Predicted effects of mutations in a nanobody directed at a methyltransferase-related protein

The target is a bacterial methylated-DNA--protein-cysteine methyltransferase-related protein.

Target sequence: MANVDRPFEAVWKIVKKIPRGRVATYGQISQLIGRRLTPVGVGWAIRAAGDDRIPWQRVVNASGGISTDDQHPGLQRAMLEAEGVRFERDGRIDLARYGWKPRLR

Starting nanobody (VHH) binder, numbered sequentially along the chain: QLQLVESGGGLVQPGGSLRLSCEASGFNVEDHQMGWYRQAPGKQRELVAFILSEDNMVYADSVKGRFTISRDNAKNTVYLQMNSLRPEDTAIYYCAALIFSRGGRKFYWGKGTPVTVSS

All structures and binding changes described here are computed predictions, not measurements.

The first variant carries V58L in CDR2, and its predicted affinity improves on that of the starting design. Binder V58 rests against target A78, whereas L58 reaches both A78 and the neighboring M79. Leucine is one carbon longer than valine and probably covers more of this nonpolar helical surface. V58L is carried forward, and this variant becomes the baseline, the best design so far and the one on which further mutations are made.

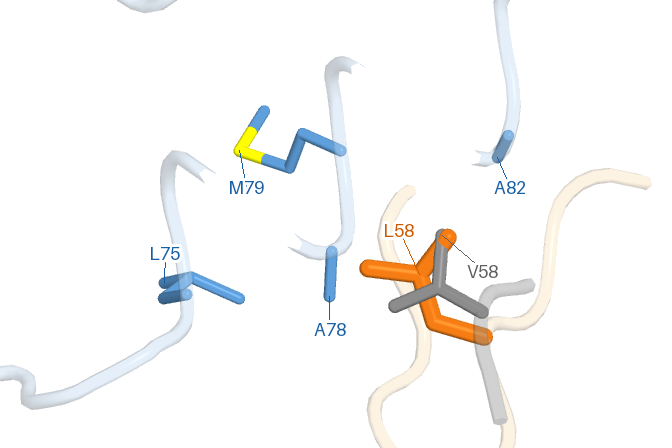
V58L, with the old side chain in gray, the new one in orange and target residues L75, A78, M79 and A82 in blue. These views use one predicted model apiece and draw its polar contacts as dashes; only those that persist from model to model count as bonds in the text.

Relative to the baseline, the CDR3 combination L98I, F100N and R105M is predicted to strongly disfavor complex formation. In the baseline, binder L98 and R105 both lie against target W56, and binder F100 covers the target loop at G50, D51 and D52. R105 also hydrogen bonds to the backbone of target I46, and its own backbone pairs with that of target R47. The variant cannot be placed reliably on the target, so its contacts are unknown, and the loss cannot be assigned to one mutation. The baseline is unchanged.

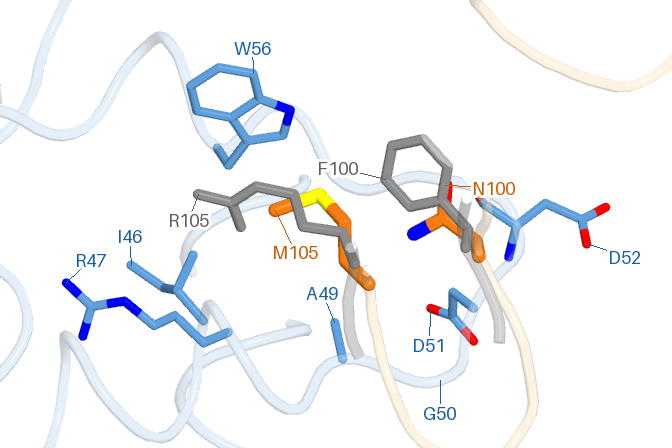
F100N and R105M beside target I46, R47, G50, D51, D52 and W56.

Following L52Y, R105N and F107Y, the binder is expected to bind much less tightly, and the set is dropped. Both tyrosines keep their predecessors' partners: binder Y52 meets target M79, and binder Y107 meets target Q71 and H72. Binder N105 retains the backbone pairing with target R47 but bonds to the backbone of target G50 instead of I46, and no longer reaches target W56. Binder F100 also loses target D51 and D52. New hydrogen bonds from binder D31 to target R53 and from binder Y37 to target H72 evidently do not compensate. Asparagine may be too short for position 105, although its effect is not isolated.

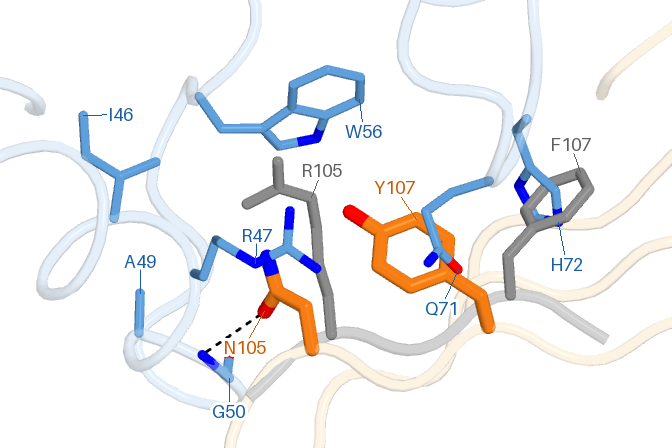
R105N and F107Y with target I46, R47, G50, W56, Q71 and H72.

For D31R, L58Y and G104I together, predicted affinity declines steeply from the baseline. Binder R31, in CDR1, only grazes target D52, and binder Y58 keeps target A78 but gives up M79. Binder I104 lies against target W44 and R47, where the glycine only skims target residues 47 to 50. The binder shifts on the target, and its F100 trades target D51 and D52 for A48 and A49. The added bulk may displace CDR3 from a better position. None of these mutations is kept.

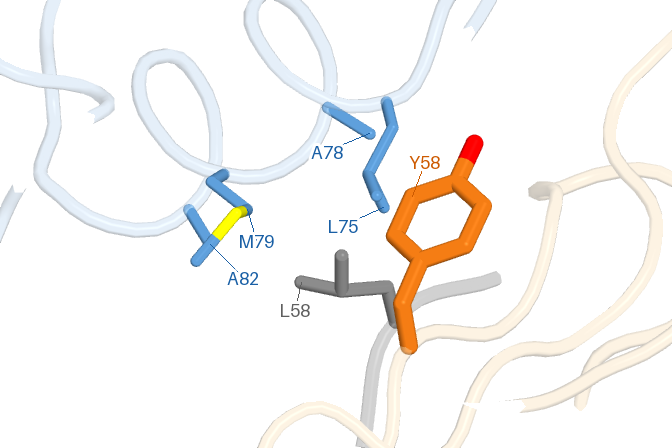
L58Y next to target L75, A78, M79 and A82.

Relative to the baseline, S101A in CDR3 seems to leave predicted complex formation essentially unaffected. Serine and alanine both make only marginal contact with target G50, which suggests that the hydroxyl contributes little. A backbone hydrogen bond forms between binder G104 and target A48, while the one between binder R105 and target R47 disappears. The baseline retains S101.

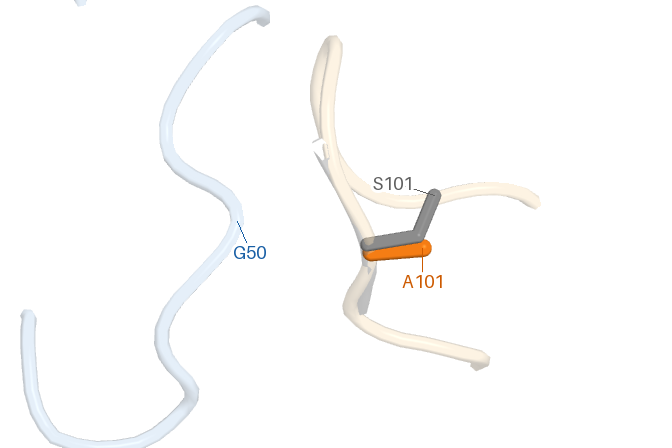
S101A and target G50.

Following Q33I in CDR1, the binder is predicted to hold the target far less tightly. Binder Q33 brushes target D52, and I33 has no consistent partner. So small a contact change does not explain so large a loss. A branched, nonpolar side chain may simply be unsuited to a position near an acidic loop. The mutation is discarded.

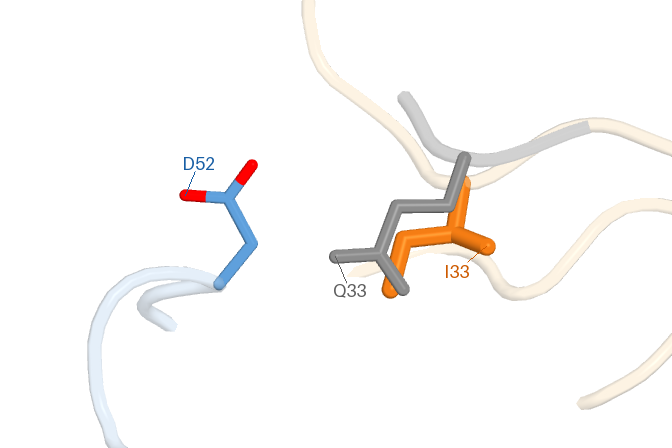
Q33I and target D52.

The computed affinity for R105Y alone falls far below the baseline, and R105 stays. No dependable binding arrangement emerges for this variant. In the baseline, the arginine combines hydrogen bonds to the backbone of target I46 and R47 with packing against target W56. A rigid, uncharged ring probably cannot follow the path taken by this long, flexible side chain.

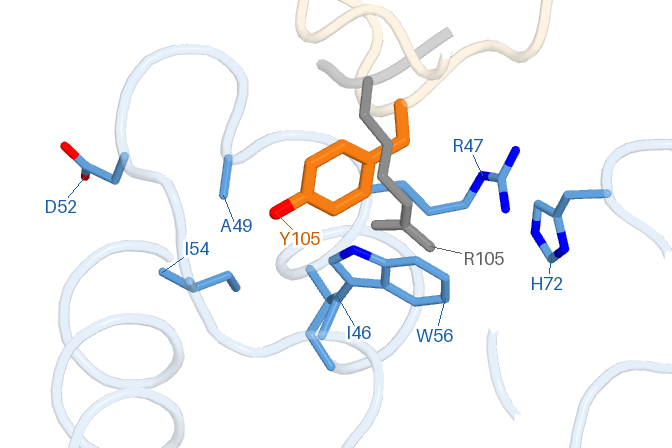
R105Y among target I46, R47, A49, D52, I54, W56 and H72.

Compared with the baseline, N28D, H32N and R105K together leave modelled complex formation about the same. Binder positions 28 and 32, in CDR1, have no persistent target contact before or after mutation. Binder K105 lacks arginine's hydrogen bond to target I46 but preserves the backbone pairing with target R47 and the contact with target W56. Lysine thus appears to be an adequate substitute, plausibly because it is also long, flexible and positively charged. The variant does not replace the baseline.

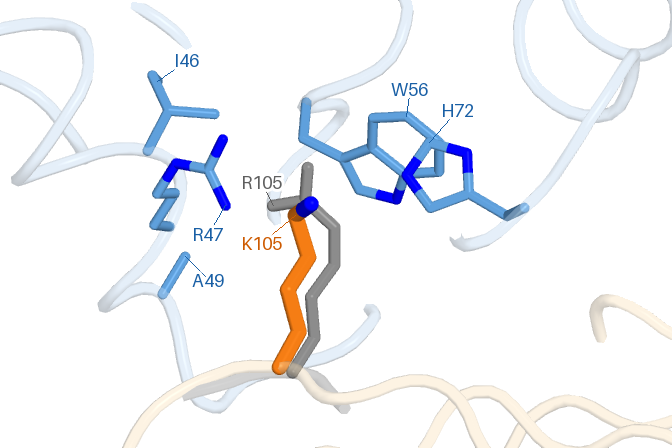
R105K with target I46, R47, A49, W56 and H72.

With L98I, S101N and R105Y, the binder is expected to bind far more weakly, and the variant is set aside. It alters both binder residues that rest on target W56, along with the peripheral S101, and its placement on the target is uncertain. R105Y alone already causes a large predicted loss and could account for this one, so little can be inferred about the other two mutations.

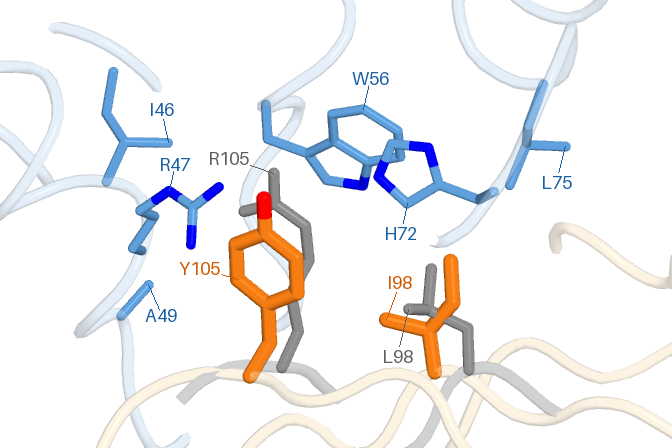
R105Y and L98I near target I46, R47, A49, W56, H72 and L75.

For F100L, predicted affinity shows a large decline from the baseline. Binder F100 spans target G50, D51 and D52, whereas L100 sits against target A49 and G50. Other CDR3 contacts rearrange as well. Binder L98 moves from target W56 to H72, and binder F107 exchanges its packing against target Q71 for a backbone hydrogen bond. Binder R105 gains a salt bridge with target D52 but loses its backbone pairing with target R47. The flat phenyl ring may hold CDR3 in register on the target loop, a role that the new polar contacts apparently cannot replace. F100 is retained.

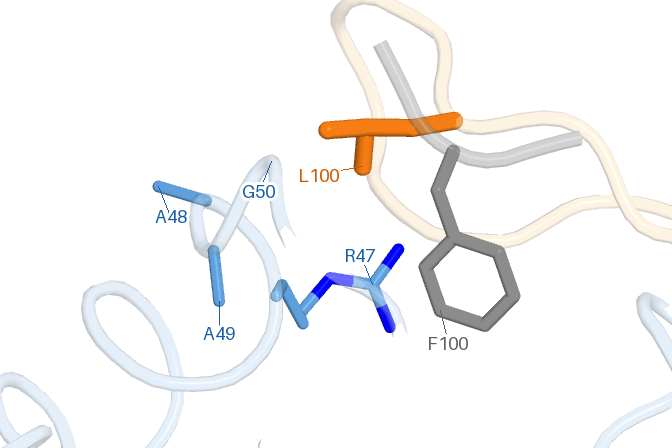
F100L, with the old binder laid onto the new pose, beside target R47, A48, A49 and G50.

Relative to the baseline, Q33H, S101A and R105M are predicted to disfavor complex formation, and they are not adopted. Binder H33 lightly touches target D52 and M79, and binder A101 remains at the edge of target G50. Binder M105 keeps target W56 and makes backbone hydrogen bonds with target R47 and A49, but the bond to target I46 is gone. Since S101A alone is neutral, the loss more likely arises at position 33 or 105. One possibility is that methionine supplies a suitable shape while lacking a useful charged tip.

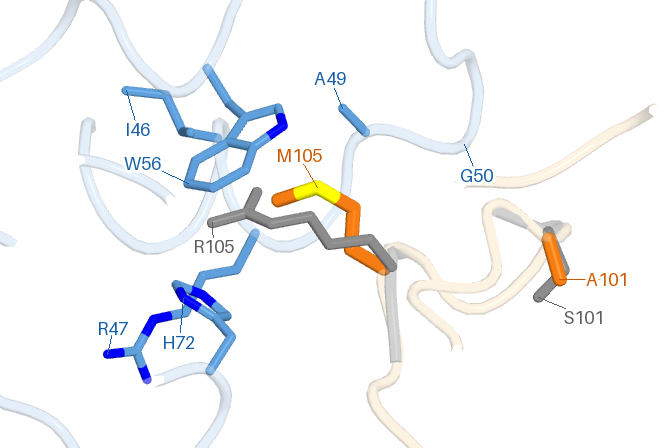
R105M and S101A with target I46, R47, A49, G50, W56 and H72.

Following R105L, the binder is predicted to bind much less tightly, and the baseline stands. The modelled complex is too uncertain to show what replaces arginine's contacts with target I46, R47 and W56. Leucine is shorter, branched and uncharged, so the result suggests that hydrophobicity beside the target tryptophan is not enough.

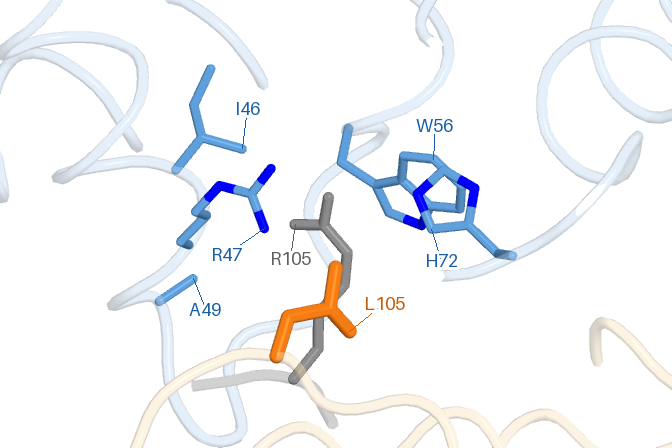
R105L beside target I46, R47, A49, W56 and H72.

The predicted affinity for L58M, L98S and F100I together drops sharply from the baseline. These mutations alter the binder's packing partners for target A78 and M79, for target W56, and for target G50 to D52, respectively, and no reliable placement results. Serine removes much of the nonpolar surface at binder position 98, and isoleucine, like leucine, removes the ring at position 100. Either could contribute, but the effects cannot be separated. All three are discarded.

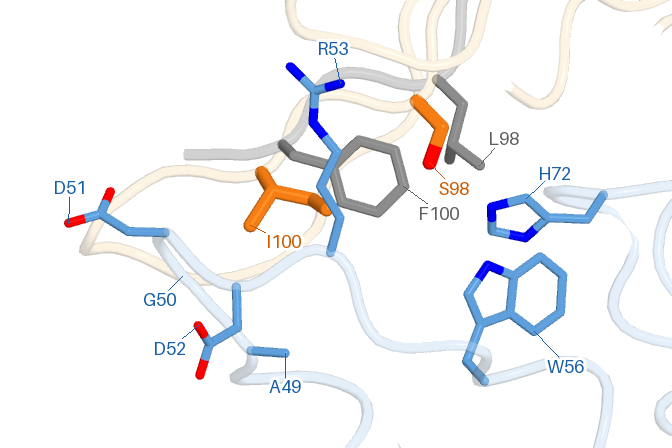
F100I and L98S with target A49, G50, D51, D52, R53, W56 and H72.

Against the baseline, L58G appears to strongly disfavor the modelled complex. Without a side chain, binder position 58 loses target A78 and M79 and only just reaches target A82. Binder Q33 and F50 gain contacts on this helix, but binder L52 loses target M79, binder W109 loses target P73, and binder R105 loses its backbone pairing with target R47. Together with V58L, this suggests that leucine's packing helps seat the whole interface. L58 is kept.

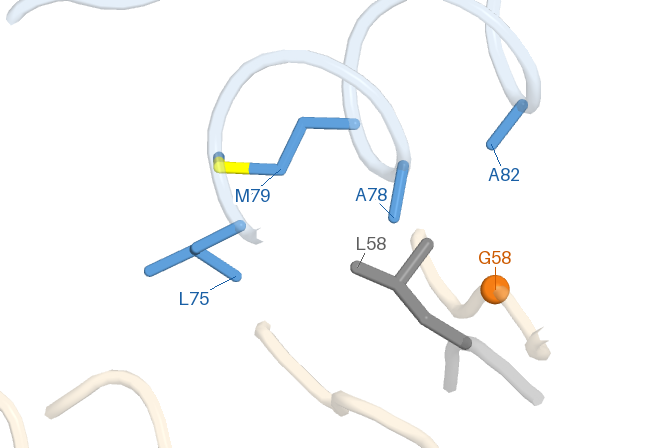
L58G next to target L75, A78, M79 and A82.

Following Q33H, M57K and R105K, the binder is expected to bind more tightly. Binder H33 now rests against target M79, replacing glutamine's faint contact with target D52, while binder position 57 in CDR2 has no stable target contact as either residue. Binder K105 loses the hydrogen bond to target I46 but lies along target I46, R47 and W56 and keeps the backbone pairing with R47. Elsewhere, binder S53 gains packing and a hydrogen bond with target D52, and binder F107 loses target Q71. Q33H and R105K each occur in earlier variants that bring no improvement, so the gain may depend on the combination, and an indirect role for M57K remains possible. All three mutations enter the baseline.

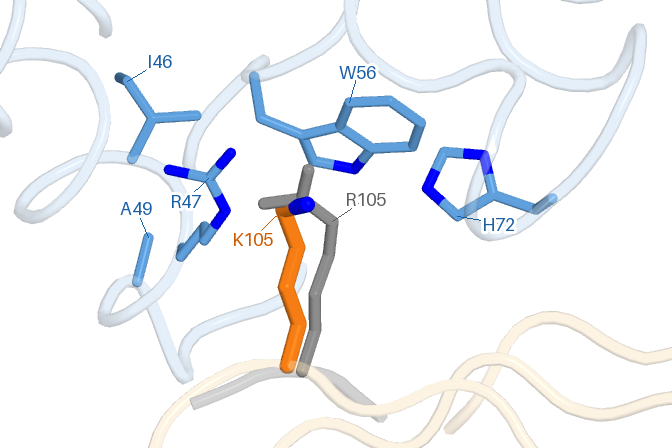
R105K among target I46, R47, A49, W56 and H72.

For L52I, S53G and F100Y, computed affinity declines markedly from this new baseline, and the set is not kept. Binder I52 still meets target M79. Binder Y100 still covers target G50 to D52 and adds packing and a hydrogen bond with target W56. However, binder G53 has no hydroxyl and loses target D52, binder H33 loses target M79, and binder K105 no longer lies against target I46 and R47. These losses may outweigh the tyrosine's added contacts, although no mutation here is tested alone.

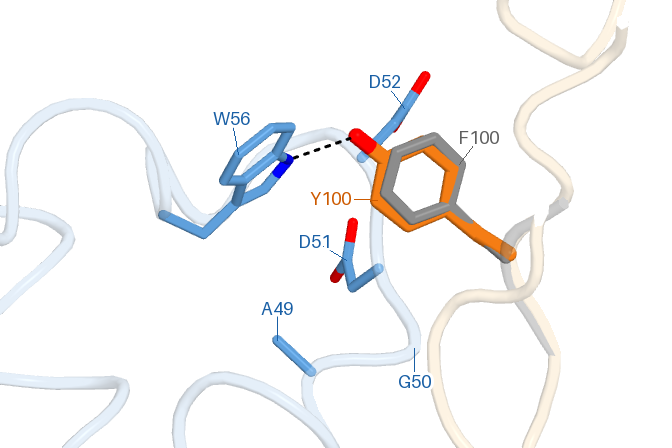
F100Y with target A49, G50, D51, D52 and W56.

The best design overall carries Q33H, M57K, V58L and R105K. Its interface is modelled with confidence, and its predicted binding is far better than that of the starting nanobody.

Final sequence: QLQLVESGGGLVQPGGSLRLSCEASGFNVEDHHMGWYRQAPGKQRELVAFILSEDNKLYADSVKGRFTISRDNAKNTVYLQMNSLRPEDTAIYYCAALIFSRGGKKFYWGKGTPVTVSS

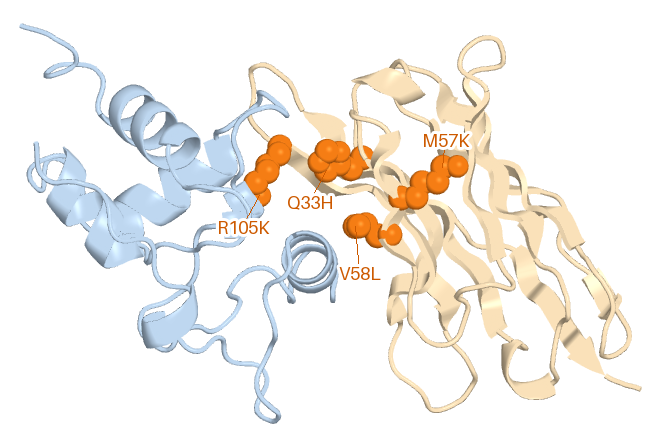
The whole final complex, with the target in pale blue, the binder in pale orange and the side chains that differ from the start as orange spheres.

The predictions favor a binder whose CDR3 engages target W56 and the stretch from I46 to D52. Binder position 105 does best with a long, flexible, positively charged side chain, either lysine or arginine, with its backbone paired to target R47. Phenylalanine is preferred at binder position 100, across target G50 to D52. Binder L98 supplies nonpolar contact with target W56, although its replacements are tested only in combinations.

On the target helix bearing L75, A78 and M79, the predictions favor leucine at binder position 58, alongside binder L47, F50 and L52. The best design also places binder H33 against target M79 and the hydroxyl of binder S53 at target D52, while the aromatic binder residues Y37, F107 and W109 cover the target loop at H72 and P73. The clearest substitutions to avoid in the binder are tyrosine or leucine at 105, leucine at 100, glycine at 58 and isoleucine at 33. New hydrogen bonds or salt bridges bring no net predicted benefit in the variants that move the binder's residue 100 off target D51 and D52.